Target, inorganic triphosphatase: MTDGGNGDFEFERRFLLKDVPVDLLDAPALIVQSYFLAQDGFAIRLRVQASATDATLAASTSPLHVLEEHTFDFCALTVKGPTNGGTRYEAEREIDVNVGIEMIRRGGGRIVKTRYSAWLGADGWVIDVFGGANHPLVIAECERSGPVVDLQIPSFCLTEITDDRRFSNDYLSHTPYSGWAASFAAELAVSGPRFRQDFGHNARLPGE

Starting minibinder, 65 residues: MDEFYKELLETFKELKEEFSDQPEEFVKAVGKKIVSKFEELKEEYDDDSADELIEALREIFGLDD

Structure prediction before any mutation:
Amino acid sequence: MTDGGNGDFEFERRFLLKDVPVDLLDAPALIVQSYFLAQDGFAIRLRVQASATDATLAASTSPLHVLEEHTFDFCALTVKGPTNGGTRYEAEREIDVNVGIEMIRRGGGRIVKTRYSAWLGADGWVIDVFGGANHPLVIAECERSGPVVDLQIPSFCLTEITDDRRFSNDYLSHTPYSGWAASFAAELAVSGPRFRQDFGHNARLPGE
Amino acid sequence: MDEFYKELLETFKELKEEFSDQPEEFVKAVGKKIVSKFEELKEEYDDDSADELIEALREIFGLDD
């Protein structure tokens, strides 16, 4: 998932995974993310990243301890304005890592995750494996420069969550998955897996 | 001013330049939220050294009240 203000026509689809597809994972990066402020539709988000870092994250993992125990090599600060008429202003820039770490220490709710890349057919996928209060959430994302139509959806994708705000980083930073995972599982048991049909002809890859 | 606050101020100066084509009202709204957050942090940590940062942020975002 690319969080930036420059891709107005980028499209993504997001899926909840039942398990981590360990044989497909590449390019690990450890990420700590925080909404320094989020009020009245305005948001300032910090994201620090430790490249090439395949950290194992548990429910007990503390984002603040992760900040202390690892060396981070990238930080982005994103400012978002409120949504007006279907549009939302965003600006993002790389900032000094140490400034970003301190803002995260002083900021609001924090997310810790390891992000992986995976190639499936012609598509690049991002797989986020969450720790701490969001453990054991695993989300896969596929993004293209245009509508993500006729997607071949891997069998490890349990259900699509593209439009479910509860799985947004903003929501997860303040209302962690561990607090509502059971409620969501009950919803899924009633409704069954769902995949959006307005993206052309989806195909499920063979297997389970 | 504290070195951390100097770096933070420079960060917001550079970020504000990316808003340069936005309405003045929007830029001020963003600035008000940023200032308000640092006022909260100043009070929470009893950090009077943040006063210079807060005043400089008001100047940058055109918040002269």

The site is a largely hydrophobic surface with charged edges. The binder's first helix runs from target helix residues V99, E102 and M103, past I95 and strand residues L77, V79, A91 and R93, to the loop residue Y89. Its second helix covers target F36, L37, F42 and I44, and reaches D40 and R106. All structures and binding effects described here are computed rather than measured.

## Candidate 1: F4Y and I34V

The predicted effect of F4Y with I34V is favorable for binding. On the first helix, tyrosine keeps phenylalanine's contacts with target V99 and E102 and also reaches R106, a polar neighbor that may suit its hydroxyl. On the second, the shorter valine only grazes target L37 and I44, where isoleucine rested against I44. Neither replacement is tested alone, and both enter the baseline, the best design so far.

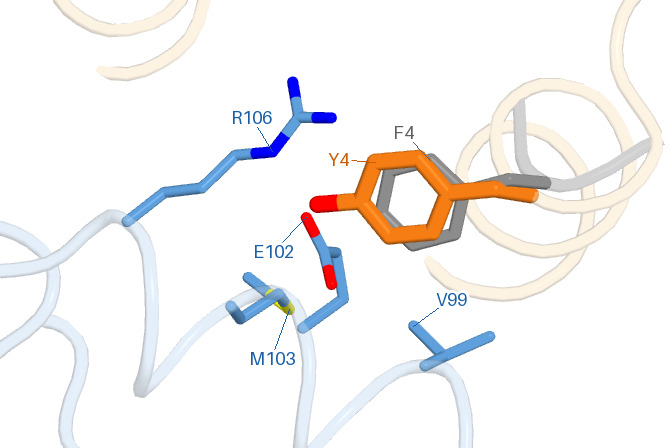
F4Y beside target V99, E102, M103 and R106, with the old side chain gray, the new one orange and target residues blue. These views use one predicted model apiece and draw its polar contacts as dashes; some don't hold up in repeat predictions, and the text doesn't count them.

## Candidate 2: L8V and Y45E

Relative to the baseline, L8V with Y45E gives an about equivalent predicted binder. Valine gives up most of leucine's contact with target V99 and M103, while glutamate trades tyrosine's packing against target R106 for a salt bridge. A loss and a gain may cancel. The baseline stays.

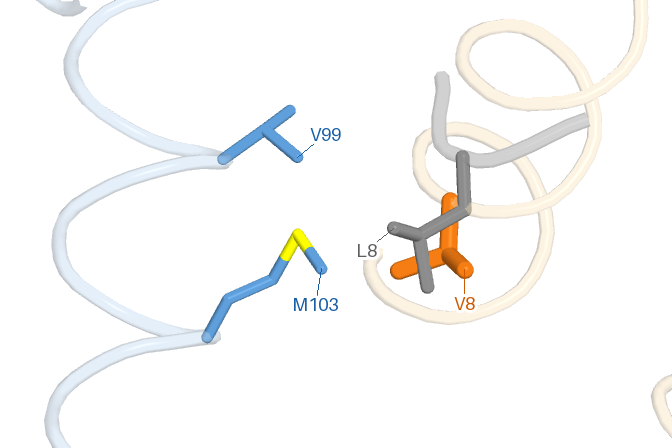
L8V beside target V99 and M103.

## Candidate 3: Y5R and F19Y

The expectation is that Y5R with F19Y greatly weakens binding. In the baseline, these first-helix residues brush target R106 and lie against target Y89, respectively. The candidate cannot be placed reliably, so repulsion between the two arginines is only a conjecture. Neither replacement is kept.

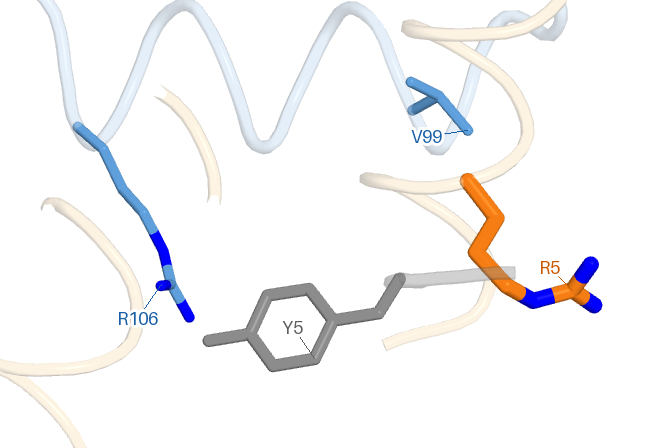
Y5R, laid onto the earlier design's pose, near target V99 and R106.

## Candidate 4: L15K and F38I

With L15K and F38I, binding is expected to fall far below the baseline. Binder L15 normally sits against target L77, V79 and R93, and binder F38 against target F36. No dependable binding arrangement emerges, though burying a charge and removing an aromatic ring could each be costly. Both are dropped.

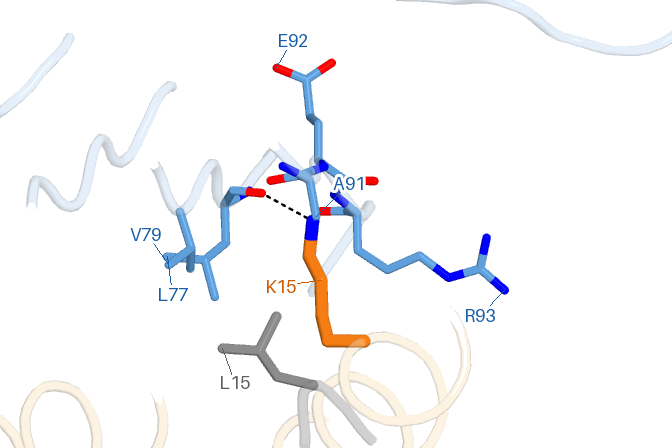
L15K near target L77, V79, A91 and R93.

## Candidate 5: Y4L and L15Y

The computed effect of Y4L with L15Y is strongly unfavorable. Leucine at position 4 loses target R106. Tyrosine at 15 keeps the old contacts, adds target A91 and hydrogen-bonds to the backbone of target L77 and R93. These gains do not explain the result, although the larger ring may be hard to accommodate. The baseline stands.

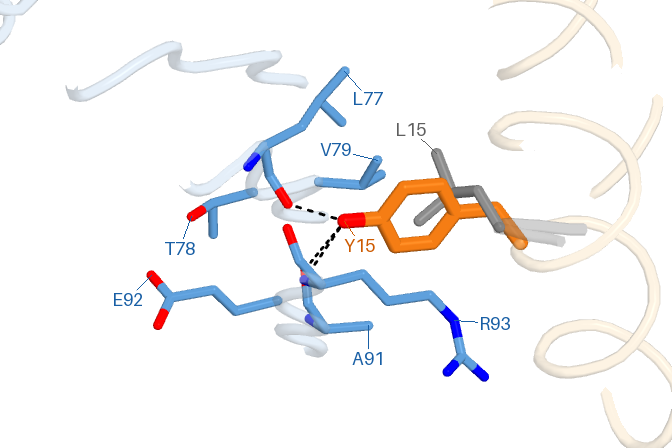
L15Y among target L77, V79, A91 and R93.

## Candidate 6: F26I and Y45E

Against the baseline, F26I with Y45E makes a poorer predicted binder and is set aside. On the second helix, phenylalanine spans target F42, G81 and Y89, whereas isoleucine scarcely reaches F42. Binder E45 again pairs with target R106, as in the neutral candidate 2, which makes the lost ring the likelier cause.

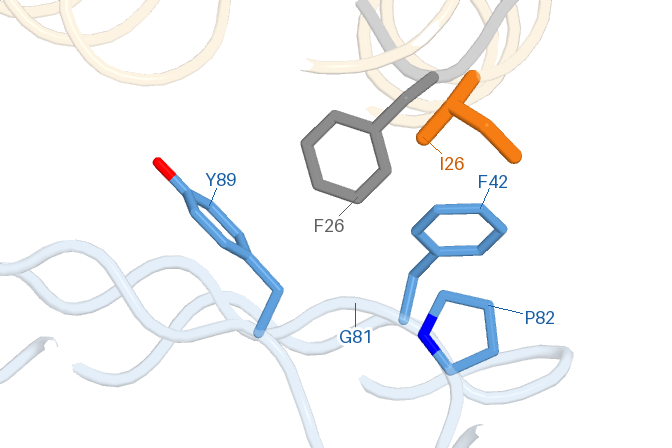
F26I beside target F42, G81, P82 and Y89.

## Candidate 7: Y4H and Q22M

Y4H with Q22M is predicted to weaken binding sharply. Histidine only skims target E102 and loses V99 and R106, while the loop methionine lies against target Y89 as glutamine did. Binder Y5 and D47 gain polar bonds to target R106, apparently too little to compensate. The baseline is unchanged.

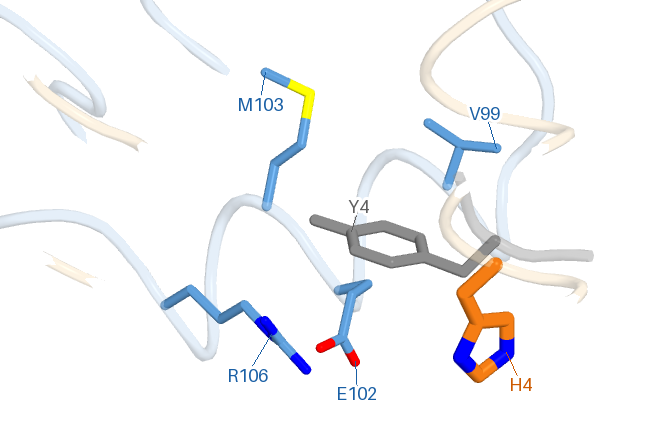
Y4H near target V99, E102, M103 and R106.

## Candidate 8: F19M and K33L

Once F19M and K33L are made, binding is expected to increase. Methionine preserves the contact with target Y89. On the second helix, leucine forfeits lysine's salt bridge to target D40 but stays against L37, Q39 and F42. This partly hydrophobic patch may prefer an uncharged partner, though either replacement could be responsible. Both join the baseline.

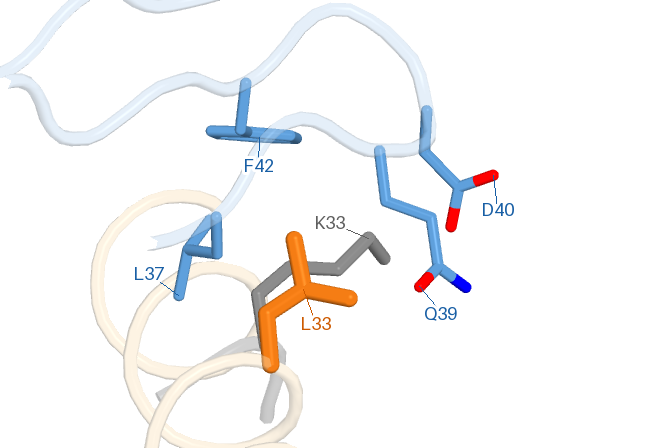
K33L beside target L37, Q39, D40 and F42.

## Candidate 9: V34W and D47Q

The modelled effect of V34W with D47Q is strongly unfavorable, and neither is retained. Tryptophan presses against target F36, I44 and M103, while binder F12 loses M103, suggesting that the bulky ring disturbs neighboring packing. In the binder's loop, glutamine loses aspartate's faint contact with target R106.

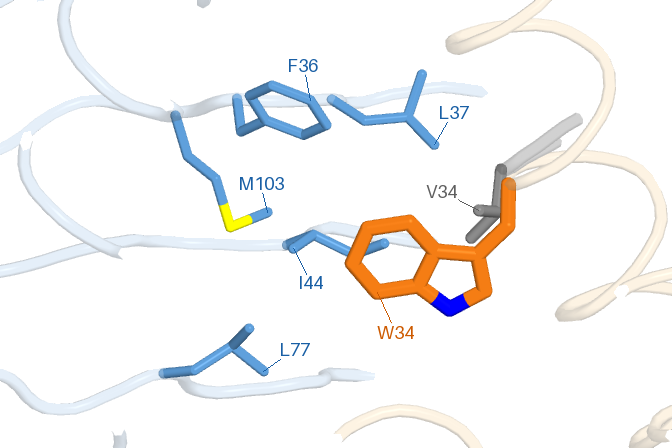
V34W among target F36, L37, I44 and M103.

## Candidate 10: T11V and L53F

Compared with the baseline, T11V with L53F makes a better predicted binder. Valine meets target I95 as threonine did, with a methyl in place of the hydroxyl, plausibly a better match for that nonpolar neighbor. Position 53, on the third helix, has no lasting target contact before or after, but could act through the fold.

Elsewhere, target M103 exchanges binder F12 for Y4, and target R106 gains a hydrogen bond with binder Y5 and a salt bridge with binder D47. Both replacements are carried forward.

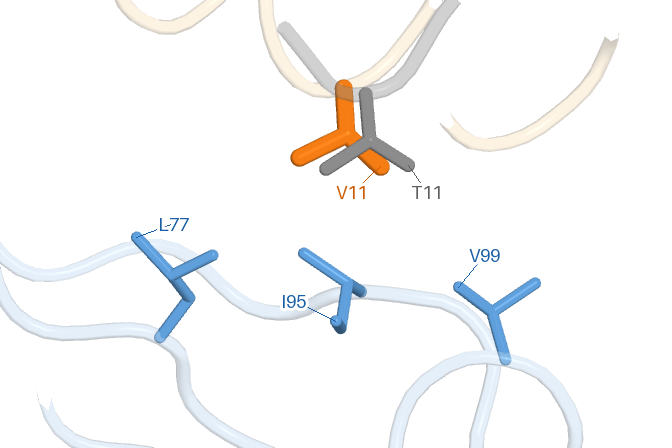
T11V near target L77, I95 and V99.

## Candidate 11: E14R and F26T

The prediction is that E14R with F26T greatly weakens binding. Arginine turns a salt bridge with target R93 into a meeting of like charges. Threonine keeps target F42 but loses G81 and Y89, and binder L15 slips off target L77. Repulsion and lost packing may both contribute. The baseline stays.

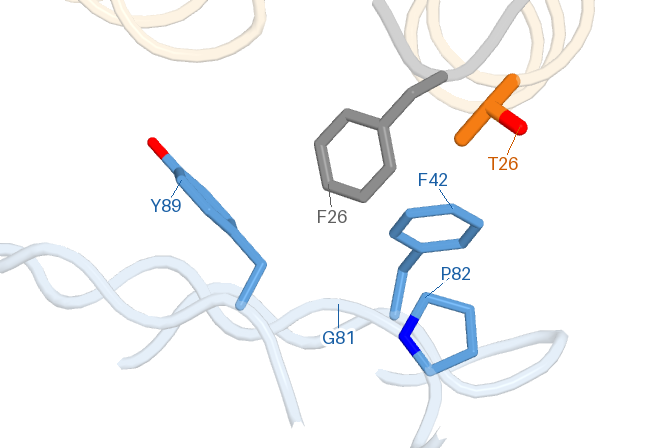
F26T beside target F42, G81, P82 and Y89.

## Candidate 12: V11Y and E18F

With V11Y and E18F, binding is expected to drop steeply. Tyrosine still meets target I95, while phenylalanine contacts target A91 but loses the backbone hydrogen bond to Y89. Binder D14's precursor E14 no longer packs against target R93, nor binder L15 against target L77, so the added bulk may unseat the first helix. Neither replacement is kept.

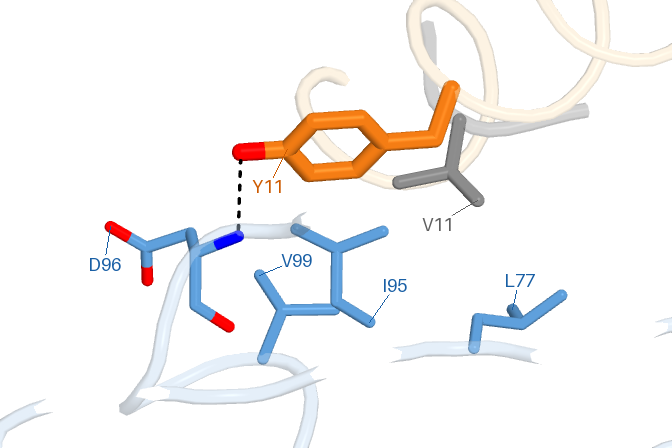
V11Y near target L77, I95, D96 and V99.

## Candidate 13: E14D and E25S

The predicted effect of E14D with E25S is about neutral. The shorter aspartate keeps both the packing and the salt bridge with target R93, suggesting that charge matters more than length here. Binder position 25 makes no persistent target contact in either form. The baseline keeps both glutamates.

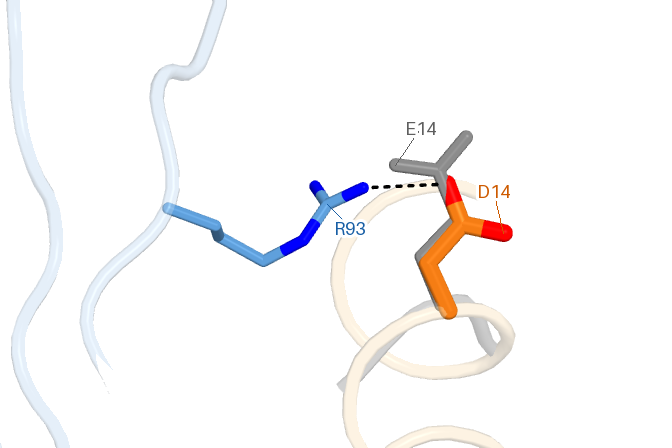
E14D beside target R93.

## Candidate 14: Y4Q and E7K

Relative to the baseline, Y4Q with E7K gives a poorer predicted binder. Lysine stays against target V99 and removes an acid from beside target D96, which should help. Glutamine, however, holds only target E102, losing M103 and R106, and binder Y5 and D47 lose their bonds to that arginine. These losses seem to dominate, and the pair is discarded.

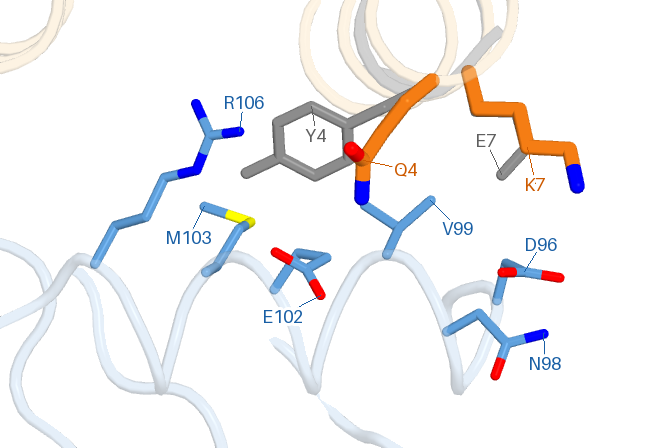
Y4Q and E7K near target D96, V99, E102, M103 and R106.

## Candidate 15: F38N and L41R

F38N with L41R is expected to weaken binding. Both original second-helix residues rest on target F36. Asparagine hardly reaches that ring, while arginine keeps it but loses target R106, perhaps through repulsion. Binder F12 gains target F36, and binder L8 loses target V99. The patch appears to prefer nonpolar cover, and the baseline stands.

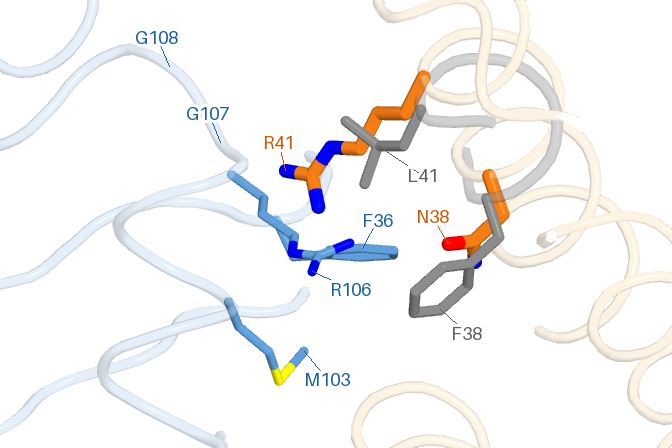
L41R and F38N near target F36, M103 and R106.

## Candidate 16: E14D and E18K

Once E14D and E18K are combined, binding is expected to rise above the baseline. Aspartate retains the salt bridge with target R93. Lysine preserves the backbone hydrogen bond to target Y89 and adds contact with A91. Binder V11, F12 and L15 gain packing against target R93, I44 and A91, respectively. Since E14D appears in the neutral candidate 13, lysine is the likelier contributor, perhaps through its long aliphatic stem. Both are adopted.

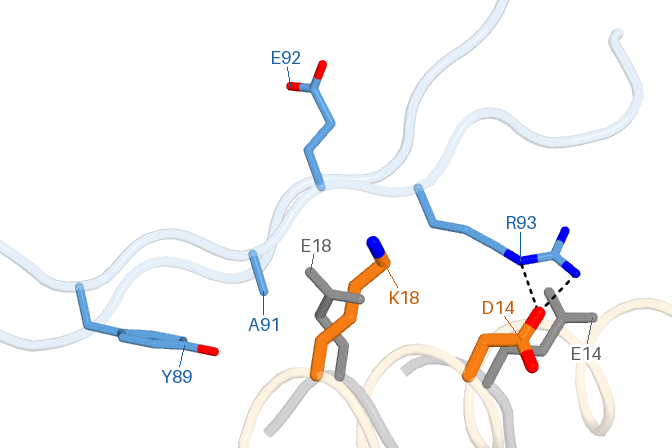
E18K and E14D beside target Y89, A91, E92 and R93.

## What the target wants from a binder

Candidate 16 is the best design overall, carrying F4Y, T11V, E14D, E18K, F19M, K33L, I34V and L53F. It is predicted to bind far better than the starting design, and its interface is modelled with confidence.

Final sequence: MDEYYKELLEVFKDLKEKMSDQPEEFVKAVGKLVVSKFEELKEEYDDDSADEFIEALREIFGLDD

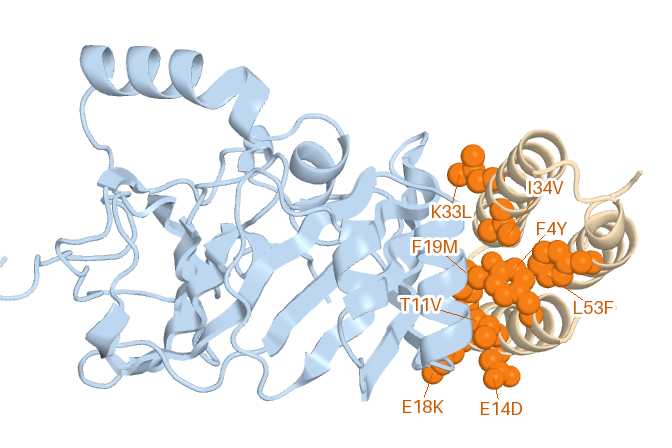
The final complex, with the target pale blue, the binder pale orange and side chains that differ from the start as orange spheres.

The predictions favor a hydrophobic face with closely matched side-chain sizes, though paired replacements leave individual preferences as inferences. Aromatic rings suit binder position 4, a tyrosine against the target helix; position 26, across target F42, G81 and Y89; and position 38, on target F36. Small or medium nonpolar residues suit binder positions 11, 15, 19, 33, 34 and 41.

At the edges, the predictions favor an acid at binder position 14 facing target R93, lysine at 18 beside target A91, and binder Y5 and D47 around target R106. They disfavor designs with bulky rings at binder positions 11, 15 or 34, smaller residues at 4, 26 or 38, or positive charge at 5, 14, 15 or 41, close to the target's arginines.